The target is a pentapeptide repeat-containing protein from Dermacoccaceae.

Target sequence: MSEDPTTDTAYDGAGLRALLAEATGPVTLTRCDLQDADLRDADLADVTFVDCALDRVDLRGASLADTVFRGCRMTAADLESVGGLGFRLERCNLFGANLTGAPLARTDLSGCRLTEAVLRGADLRWCVLDGCDLLGADLFDARLEGADLRGAALGPCDLDRLRAMKGALITTGQATAIVEALAGVTVVESP

Starting minibinder sequence: MTRMRLEDLSPEEREFRERVLEQLADALAAGDEAEYRSIREAAQARYPGLPLSPDEVQRLARRRS

This is the structural model for those sequences.
């Protein structure tokens, strides 16, 4: 087994908190297993998680200032009420994650799988969502002004989802697909 | 797609909905996205527009921990 506590190691919440209490600078955890860890209200500022398993991790109320999750599996992770500027989610699997109220403005979320995620009230203004899968995501009351959705898989869009997308960027192809599905019209070129 | 209103569900539709929500919560807790999607597809085929919000499923899944 690995002797490096920051690589290929399993932690519960208490274990990770103990590791961070001894740290003298930023910490990077690589291929660590933190599934089901209780990290409520934890101070994770300047921690980077690379290729970690964070399924069902409880991060409610955690401080995520400049915290990075890169290539992480975060299915059903709970990030409700997280704080901290500059936290990032890069190429993460966030299937069924709770991101209610998440402060993600100006974040590049490219490549994240957000299927069935709850993004109620999340701040996604000026985000880049290229390569993101938003099928079934709950965007009620989310803010998407300036968000770049041109490369995102949006799934079916009802009126509530369209309202949440106010000010976002979509392609003409996306707009066509949305209107045809919602209204039952056929969009054609001018003769 | 016509949405069914929760208050308008018959007893049969309501019972079916509750079973589906439990199945979705189990699949979510297991991290089984393929099963989760399969359950949603089958439910929508049976009752198009049945209300199965992700928020409700997540609340049920959290109670299992």
């Amino acid at each position: 087994m690995s002797e490096d506590p920051t690589t290929d190691t399993a932690y519960d919440g208490a274990g990770l908190r103990a590791l961070l209490a001894e740290a003298t600078g930023p910490v990077t955890l690589t291929r660590c297993d933190l599934q089901d860890a209780d990290l409520r209200d934890a101070d994770l500022a300047d921690v980077t998680f690379v290729d970690c398993a964070l399924d069902r991790v409880d991060l409610r109320g955690a401080s995520l200032a400049d915290t990075v999750f890169r290539g992480c599996r975060m299915t059903a992770a709970d990030l409700e009420s997280v704080g901290g500027l500059g936290f990032r989610l890069e190429r993460c699997n966030l299937f069924g994650a709770n991101l209610t109220g998440a402060p993600l403005a100006r974040t590049d979320l490219s490549g994240c799988r957000l299927t069935e995620a709850v993004l109620r009230g999340a701040d996604l203004r000026w985000c880049v969502l290229d390569g993101c899968d938003l099928l079934g995501a709950d965007l009620f009351d989310a803010r998407l002004e300036g968000a770049d959705l041109r490369g995102a898989a949006l799934g079916p869009c009802d009126l509530d989802r369209l309202r949440a997308m106010k000010g976002a960027l979509i392609t003409t192809g996306q707009a066509t697909a949305i209107v045809e599905a919602l209204a039952g019209v056929t969009v054609v070129e001018s003769p | 797609m016509t949405r069914m209103r929760l208050e308008d569900l018959s007893p049969e539709e309501r019972e079916f909905r509750e079973r589906v929500l439990e199945q979705l919560a189990d699949a979510l807790a297991a991290g089984d996205e393929a099963e989760y999607r399969s359950i949603r597809e089958a439910a929508q085929a049976r009752y198009p527009g049945l209300p199965l919000s992700p928020d409700e499923v997540q609340r049920l899944a959290r109670r299992r921990s």

Every structure and every shift in binding described here is a computed prediction, not a measurement.

The first variant is Y36A. In the starting design, our initial reference, Tyr36 sits on the binder's second helix and rests against the target's Phe95 and Glu116. Introduce Y36A and what you get is a steep decline in predicted binding. The model can no longer place the binder reliably, probably because alanine's methyl group is too small to cover the surface the ring occupied. Tyr36 stays.

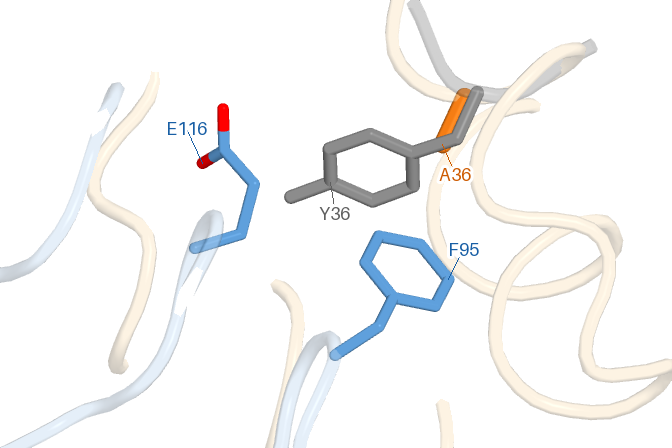
Y36A laid onto the reference pose, with the old side chain in gray, the new one in orange, and the target's Phe95 and Glu116 in blue. Only one of the repeated predictions is pictured each time, with dashes for its possible hydrogen bonds; the text counts only contacts that most of the models share.

D32E lengthens an acidic binder loop residue that only grazes the target's Phe95. For this change, the model expects binding to hold. Glu32 finds no lasting partner, and elsewhere the binder's Gln58 loses touch with the target's Val118. This loop side chain seems to contribute little, and the reference keeps its aspartate.

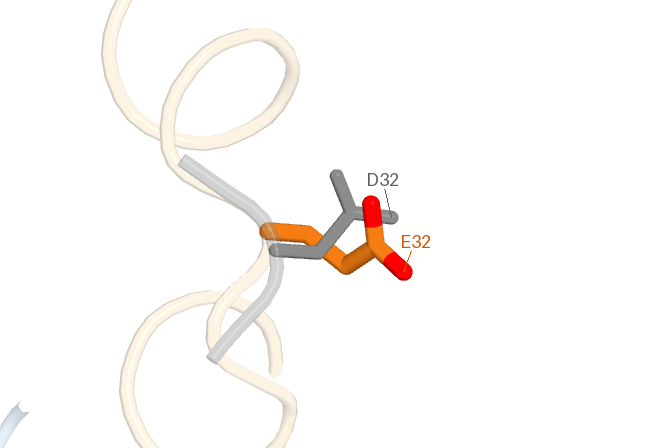
D32E in close-up, with no target residue near enough to be drawn.

On the binder's third helix, Q58T replaces a glutamine that hydrogen bonds to the backbone of the target's Gly96 and lies against Asn98 and Val118. With threonine there, binding is predicted to stay about the same. Thr58 retains only the Val118 contact, which suggests that the glutamine's hydrogen bond brings little net benefit. The change is not kept.

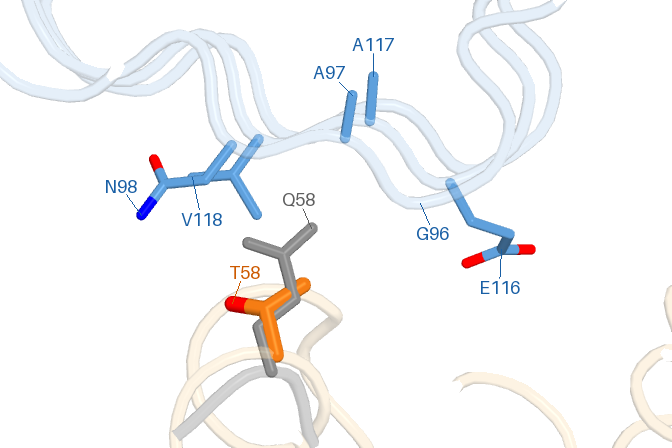
Q58T beside target residues including Gly96, Asn98 and Val118.

E33G removes a side chain from the second helix. The binder's Glu33 leans on the target's Phe95, forms a salt bridge with Arg113 and hydrogen bonds to Thr115. Per the model, binding moves sharply downward from the reference, and no convincing complex emerges. Glycine can supply none of those side-chain interactions and may also loosen the helix, so Glu33 remains.

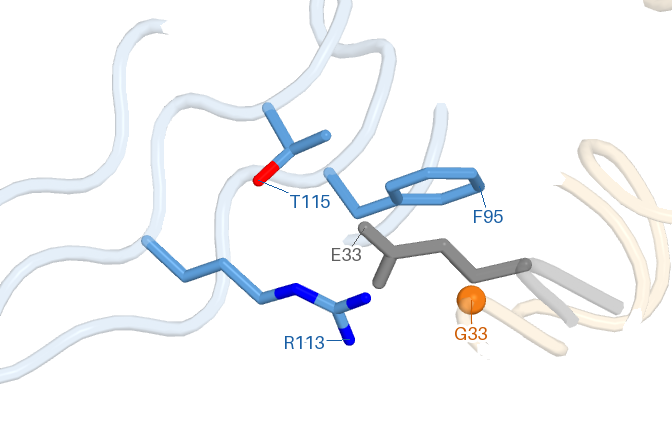
E33G with the target's Phe95, Arg113 and Thr115.

Y36K/Q58L/R62Y alters three binder positions at once. Tyr36 contacts the target's Phe95 and Glu116, Gln58 meets Gly96, Asn98 and Val118, and Arg62 on the third helix pairs with Asp78. Make these changes and you get a large drop in modelled binding, with the binder's placement left uncertain. A charge beside the target's Phe95 ring and the loss of a salt bridge are both plausible costs, but their effects cannot be separated from that of Leu58. None is carried forward.

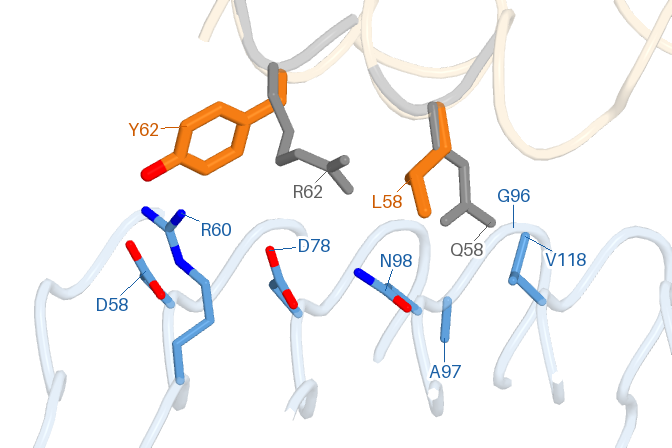
Q58L and R62Y laid onto the reference pose, near the target's Arg60, Asp78, Gly96, Asn98 and Val118.

Q58F returns to the binder's Gln58 alone, putting an aromatic ring where the amide meets the target's Gly96, Asn98 and Val118. Here the model expects binding to rise substantially. Phe58 gives up the hydrogen bond but spreads across the target's Ala76, Ala77, Asp78, Ala97 and Asn98, while the binder's Asp55 picks up Val118. The small alanines likely leave room for a broad, flat ring to bury surface that neither glutamine nor threonine covers. This variant becomes the reference.

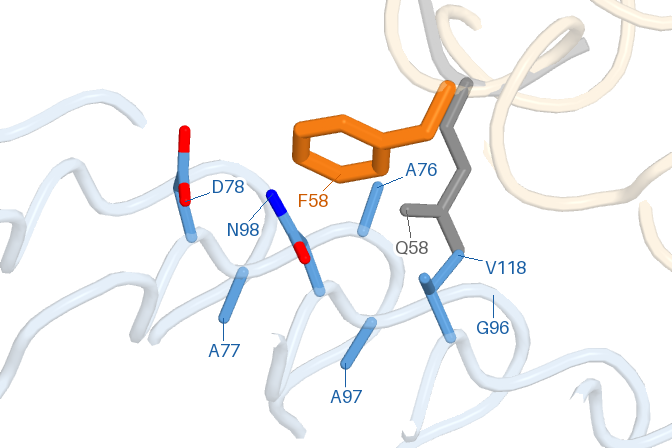
Q58F among target residues including Ala76, Ala77, Asp78, Ala97 and Asn98.

Y36L swaps the binder's tyrosine, still against the target's Phe95 and Glu116, for a branched aliphatic side chain. If it is introduced, binding is predicted to improve. Leu36 keeps both contacts, so the ring and hydroxyl appear dispensable as long as enough nonpolar bulk remains, which alanine does not provide. The contacts alone do not explain why leucine outdoes tyrosine. Y36L joins Q58F in the reference.

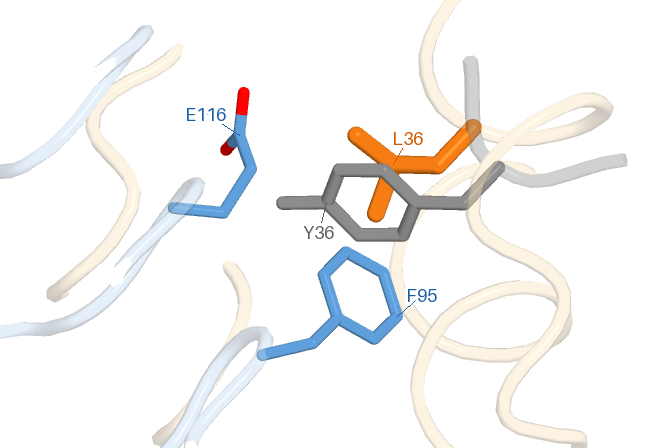
Y36L next to the target's Phe95 and Glu116.

Next comes A29L/P54E/R62Q. Ala29, on the binder's first helix, makes a backbone hydrogen bond to the target's Arg56, and Pro54, on the third, touches Asp138. The binder's Arg62 now bridges to both Asp78 and Glu80 on the target, while lying against the like-charged Arg60. Relative to the reference, computed binding moves far downward, and the model finds no dependable arrangement. Glutamine cannot replace those salt bridges, and Glu54 would bring a negative charge near the target's Asp138. Either could be responsible, and the whole set is dropped.

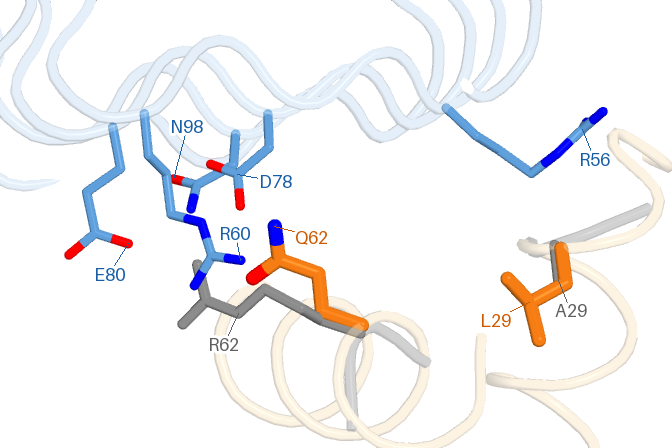
R62Q and A29L laid onto the reference pose, with the target's Arg56, Arg60, Asp78, Glu80 and Asn98.

A29W/R37W/D55Y adds three aromatic residues to the binder. Ala29 has its backbone bond to the target's Arg56, Arg37 on the second helix sits near the similarly positive Arg113, and Asp55 on the third touches Val118 and Arg120. Put them in and you get no real shift in predicted binding.

Trp29 keeps the backbone bond and settles against the target's Arg56 and Ala76, Tyr55 keeps the aspartate's neighbors, and Trp37 has no consistent partner. The binder's Arg62 loses its bridge to Glu80. These sites appear to have room for bulk, though gains and losses may be cancelling. The reference is unchanged.

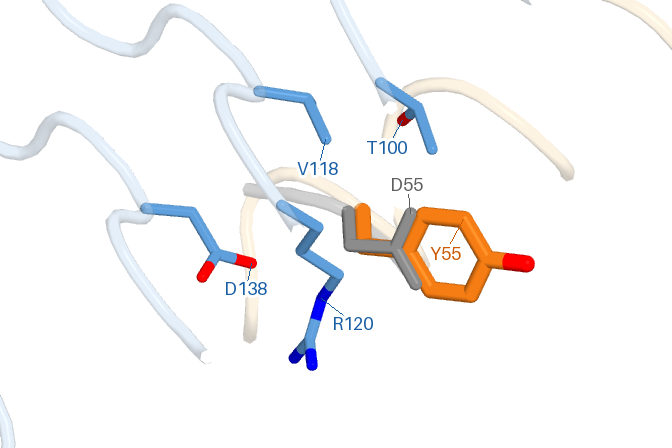
D55Y with the target's Thr100, Val118, Arg120 and Asp138.

E33P/S53Y/D55W replaces the binder's Glu33, partner to the target's Phe95, Arg113 and Thr115. It also changes Ser53, a loop residue that brushes the target's Asp138, and Asp55, which lies against Val118 and Arg120. For this trio, the model expects binding to fall heavily, and it cannot settle on a bound position. Proline is a natural suspect, since it removes the glutamate's interactions and can distort a helix, but the two new rings may contribute. All three are set aside.

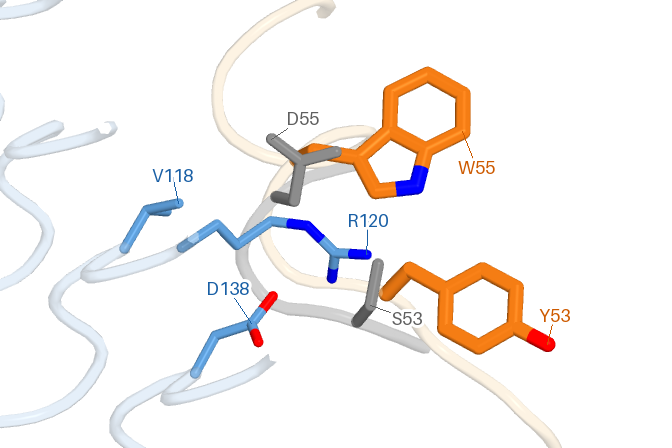
D55W and S53Y laid onto the reference pose, beside the target's Val118, Arg120 and Asp138.

In M1P/A29D/F58M, the binder residues involved are Met1, which just reaches the target's Leu182, Ala29 beside Arg56, and Phe58, presently covering Ala76, Ala77, Asp78 and Asn98. If these go in, binding is expected to weaken greatly. No trustworthy docking results. Flexible methionine may be a poor substitute for a flat ring, although the accompanying proline and aspartate prevent a firm conclusion. The reference stands.

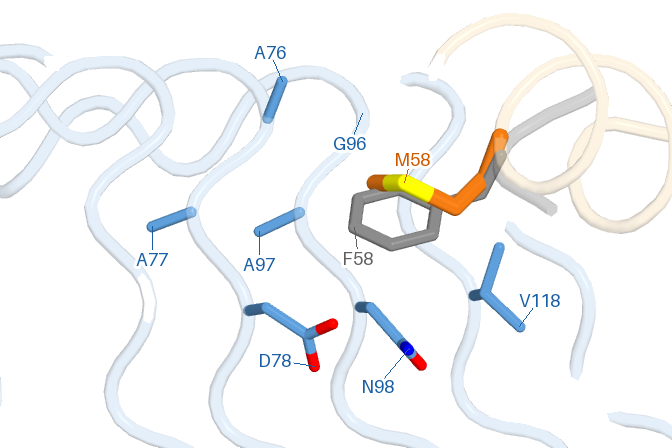
F58M near target residues including Ala76, Ala77, Asp78 and Asn98.

G31M/E33Q/F58V changes a binder loop glycine that skims the target's Thr75 and Phe95, the glutamate paired with the target's Arg113, and the ring over its Ala76 patch. According to the model, binding moves steeply downward, leaving no well-defined complex. Glutamine has roughly glutamate's shape without its charge, and valine has much less reach than phenylalanine, so two separate anchors may be suffering together. The part played by Met31 is unknown, and nothing is retained.

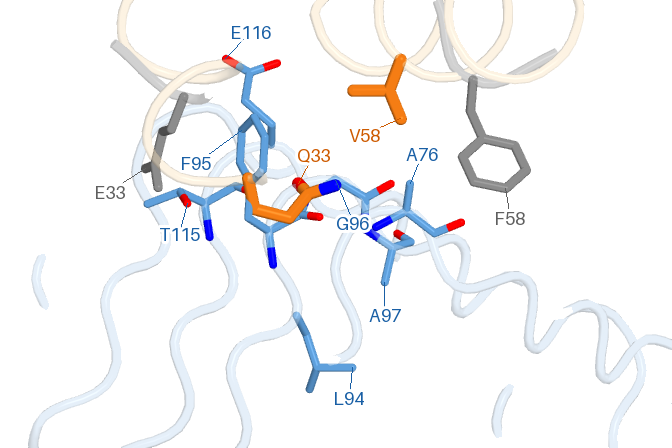
F58V and E33Q laid onto the reference pose, with target residues including Ala76, Phe95, Ala97 and Thr115.

E33D keeps the binder's negative charge but shortens the side chain that reaches the target's Phe95, Arg113 and Thr115. Take out that one methylene and what you get is a large decline in computed binding. Asp33 still touches Phe95 and still forms the salt bridge with Arg113, now also pressing against it, but the Thr115 hydrogen bond is gone. Charge alone is apparently insufficient, and glutamate's length probably lets it satisfy all its partners together. Glu33 is kept.

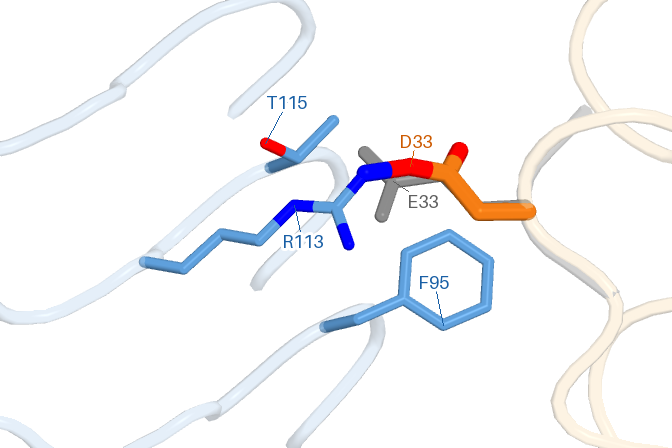
E33D beside the target's Phe95, Arg113 and Thr115.

L28V/R37K/P54G makes one change in each binder helix. Leu28 nestles against the target's Ala76, Phe95 and Gly96, Arg37 lies near Arg113, and Pro54 rests on Asp138. For this combination, the model expects binding to fall.

Val28 reaches only Gly96, Gly54 makes just glancing contact with Val118 and Asp138, and Lys37 has no stable partner. Elsewhere, the binder's Phe58 regains the target's Ala97, while Asp55 loses Val118. Thinner packing at positions 28 and 54 is a reasonable explanation, though neither change is tested alone. The variant is discarded.

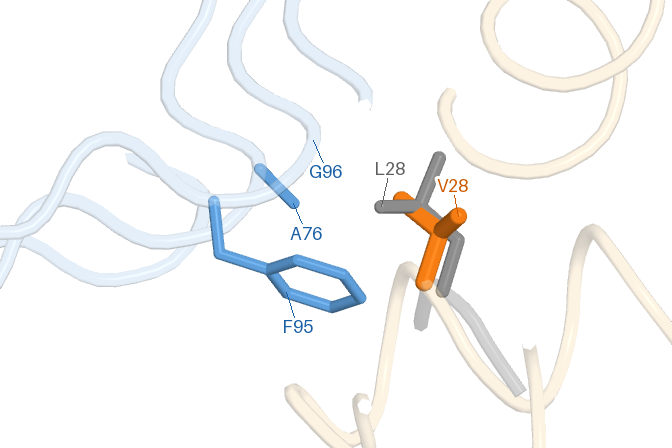
L28V with the target's Ala76, Phe95 and Gly96.

L36P puts proline in the binder's second helix, where leucine contacts the target's Phe95 and Glu116. With this change, binding is predicted to weaken severely. Pro36 holds on to Phe95 but not Glu116. The surroundings shift too: the binder's Glu33 trades its hydrogen bond with the target's Thr115 for one with Asn93, and Pro54 comes against Glu116. Proline probably both underfills the site and disturbs the helix that positions Glu33. Leu36 stays.

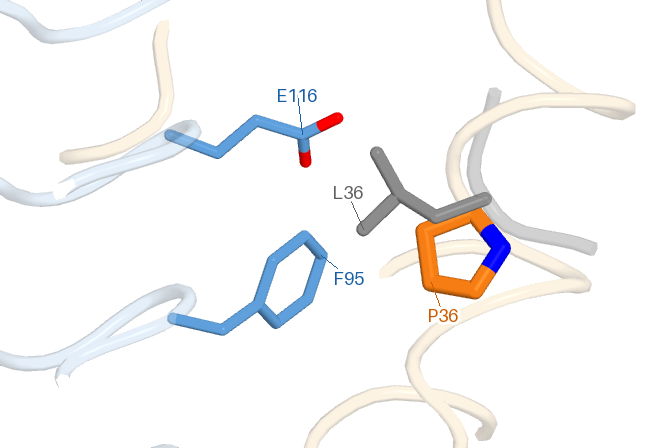
L36P alongside the target's Phe95 and Glu116.

L28I/A29L/R64L changes the binder's Leu28, against the target's Ala76, Phe95 and Gly96, and Ala29, with its backbone bond to Arg56. Arg64, on the third helix, has no regular contact with the target. Per the model, binding moves upward from the reference.

Ile28 keeps the same neighbors, Leu29 adds packing against Arg56 while preserving the backbone bond, and Leu64 stays out of the interface. The binder's Asp55 also gains a salt bridge to the target's Arg120, and Phe58 picks up Ala97. Leucine lying along the arginine side chain could help, but the credit belongs to the set, which becomes the new reference.

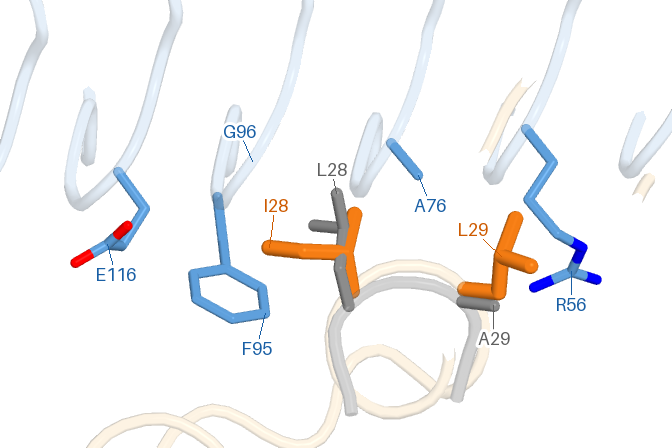
L28I and A29L with the target's Arg56, Ala76, Phe95, Gly96 and Glu116.

I28L restores the binder's original leucine where isoleucine touches the target's Ala76, Phe95 and Gly96. Introduce it and you get essentially no shift in predicted binding. The contacts are the same, so either isomer seems to fill this site. That points to A29L, R64L or both as the source of the preceding gain. The reference keeps Ile28.

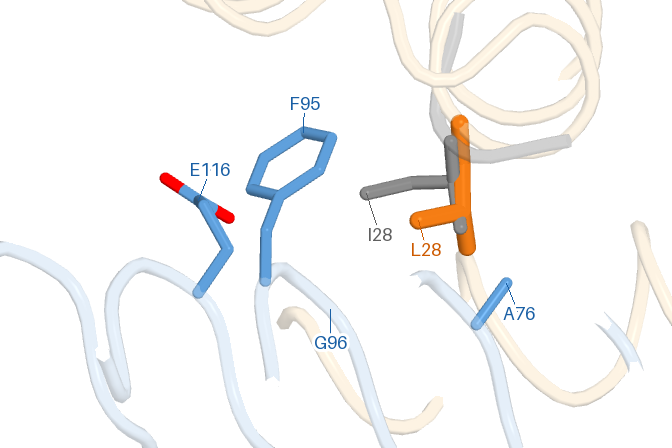
I28L near the target's Ala76, Phe95, Gly96 and Glu116.

The best design overall carries L28I/A29L/Y36L/Q58F/R64L. Its interface is modelled with confidence, and it is predicted to bind far better than the starting design.

Final sequence: MTRMRLEDLSPEEREFRERVLEQLADAILAGDEAELRSIREAAQARYPGLPLSPDEVFRLARRLS

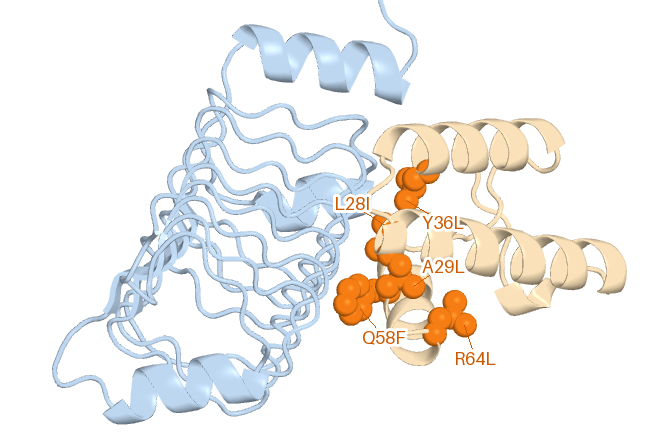
The whole final complex, with the target in pale blue, the binder in pale orange and the side chains that differ from the start as orange spheres.

The predictions favor a binder that lays nonpolar side chains over the target's loops around Ala76 and Phe95. Binder position 58 does best with phenylalanine, whose ring covers the patch around the target's Ala77 and Ala97. Position 36 prefers leucine to tyrosine against Phe95 and Glu116, and position 28 takes leucine or isoleucine about equally. Leucine at position 29 adds contact with the target's Arg56, although its benefit is not separated from that of R64L.

Around that center, the favored design matches charges. Binder position 33 calls for glutamate, with the charge to pair with the target's Arg113 and the length to reach Thr115. The binder's Arg62 pairs with the target's Asp78 and Glu80, and Asp55 with Arg120, though both are only ever changed in combinations. The binder's Arg3 and Arg40 bridge to the target's Asp158 and Glu116 respectively, and their importance is untested.

The clearest things to avoid are glycine or aspartate at position 33 and alanine or proline at 36. With less certainty, because the changes come in groups, the predictions also argue against replacing Phe58 or Arg62, shrinking position 28 to valine, or giving up Pro54.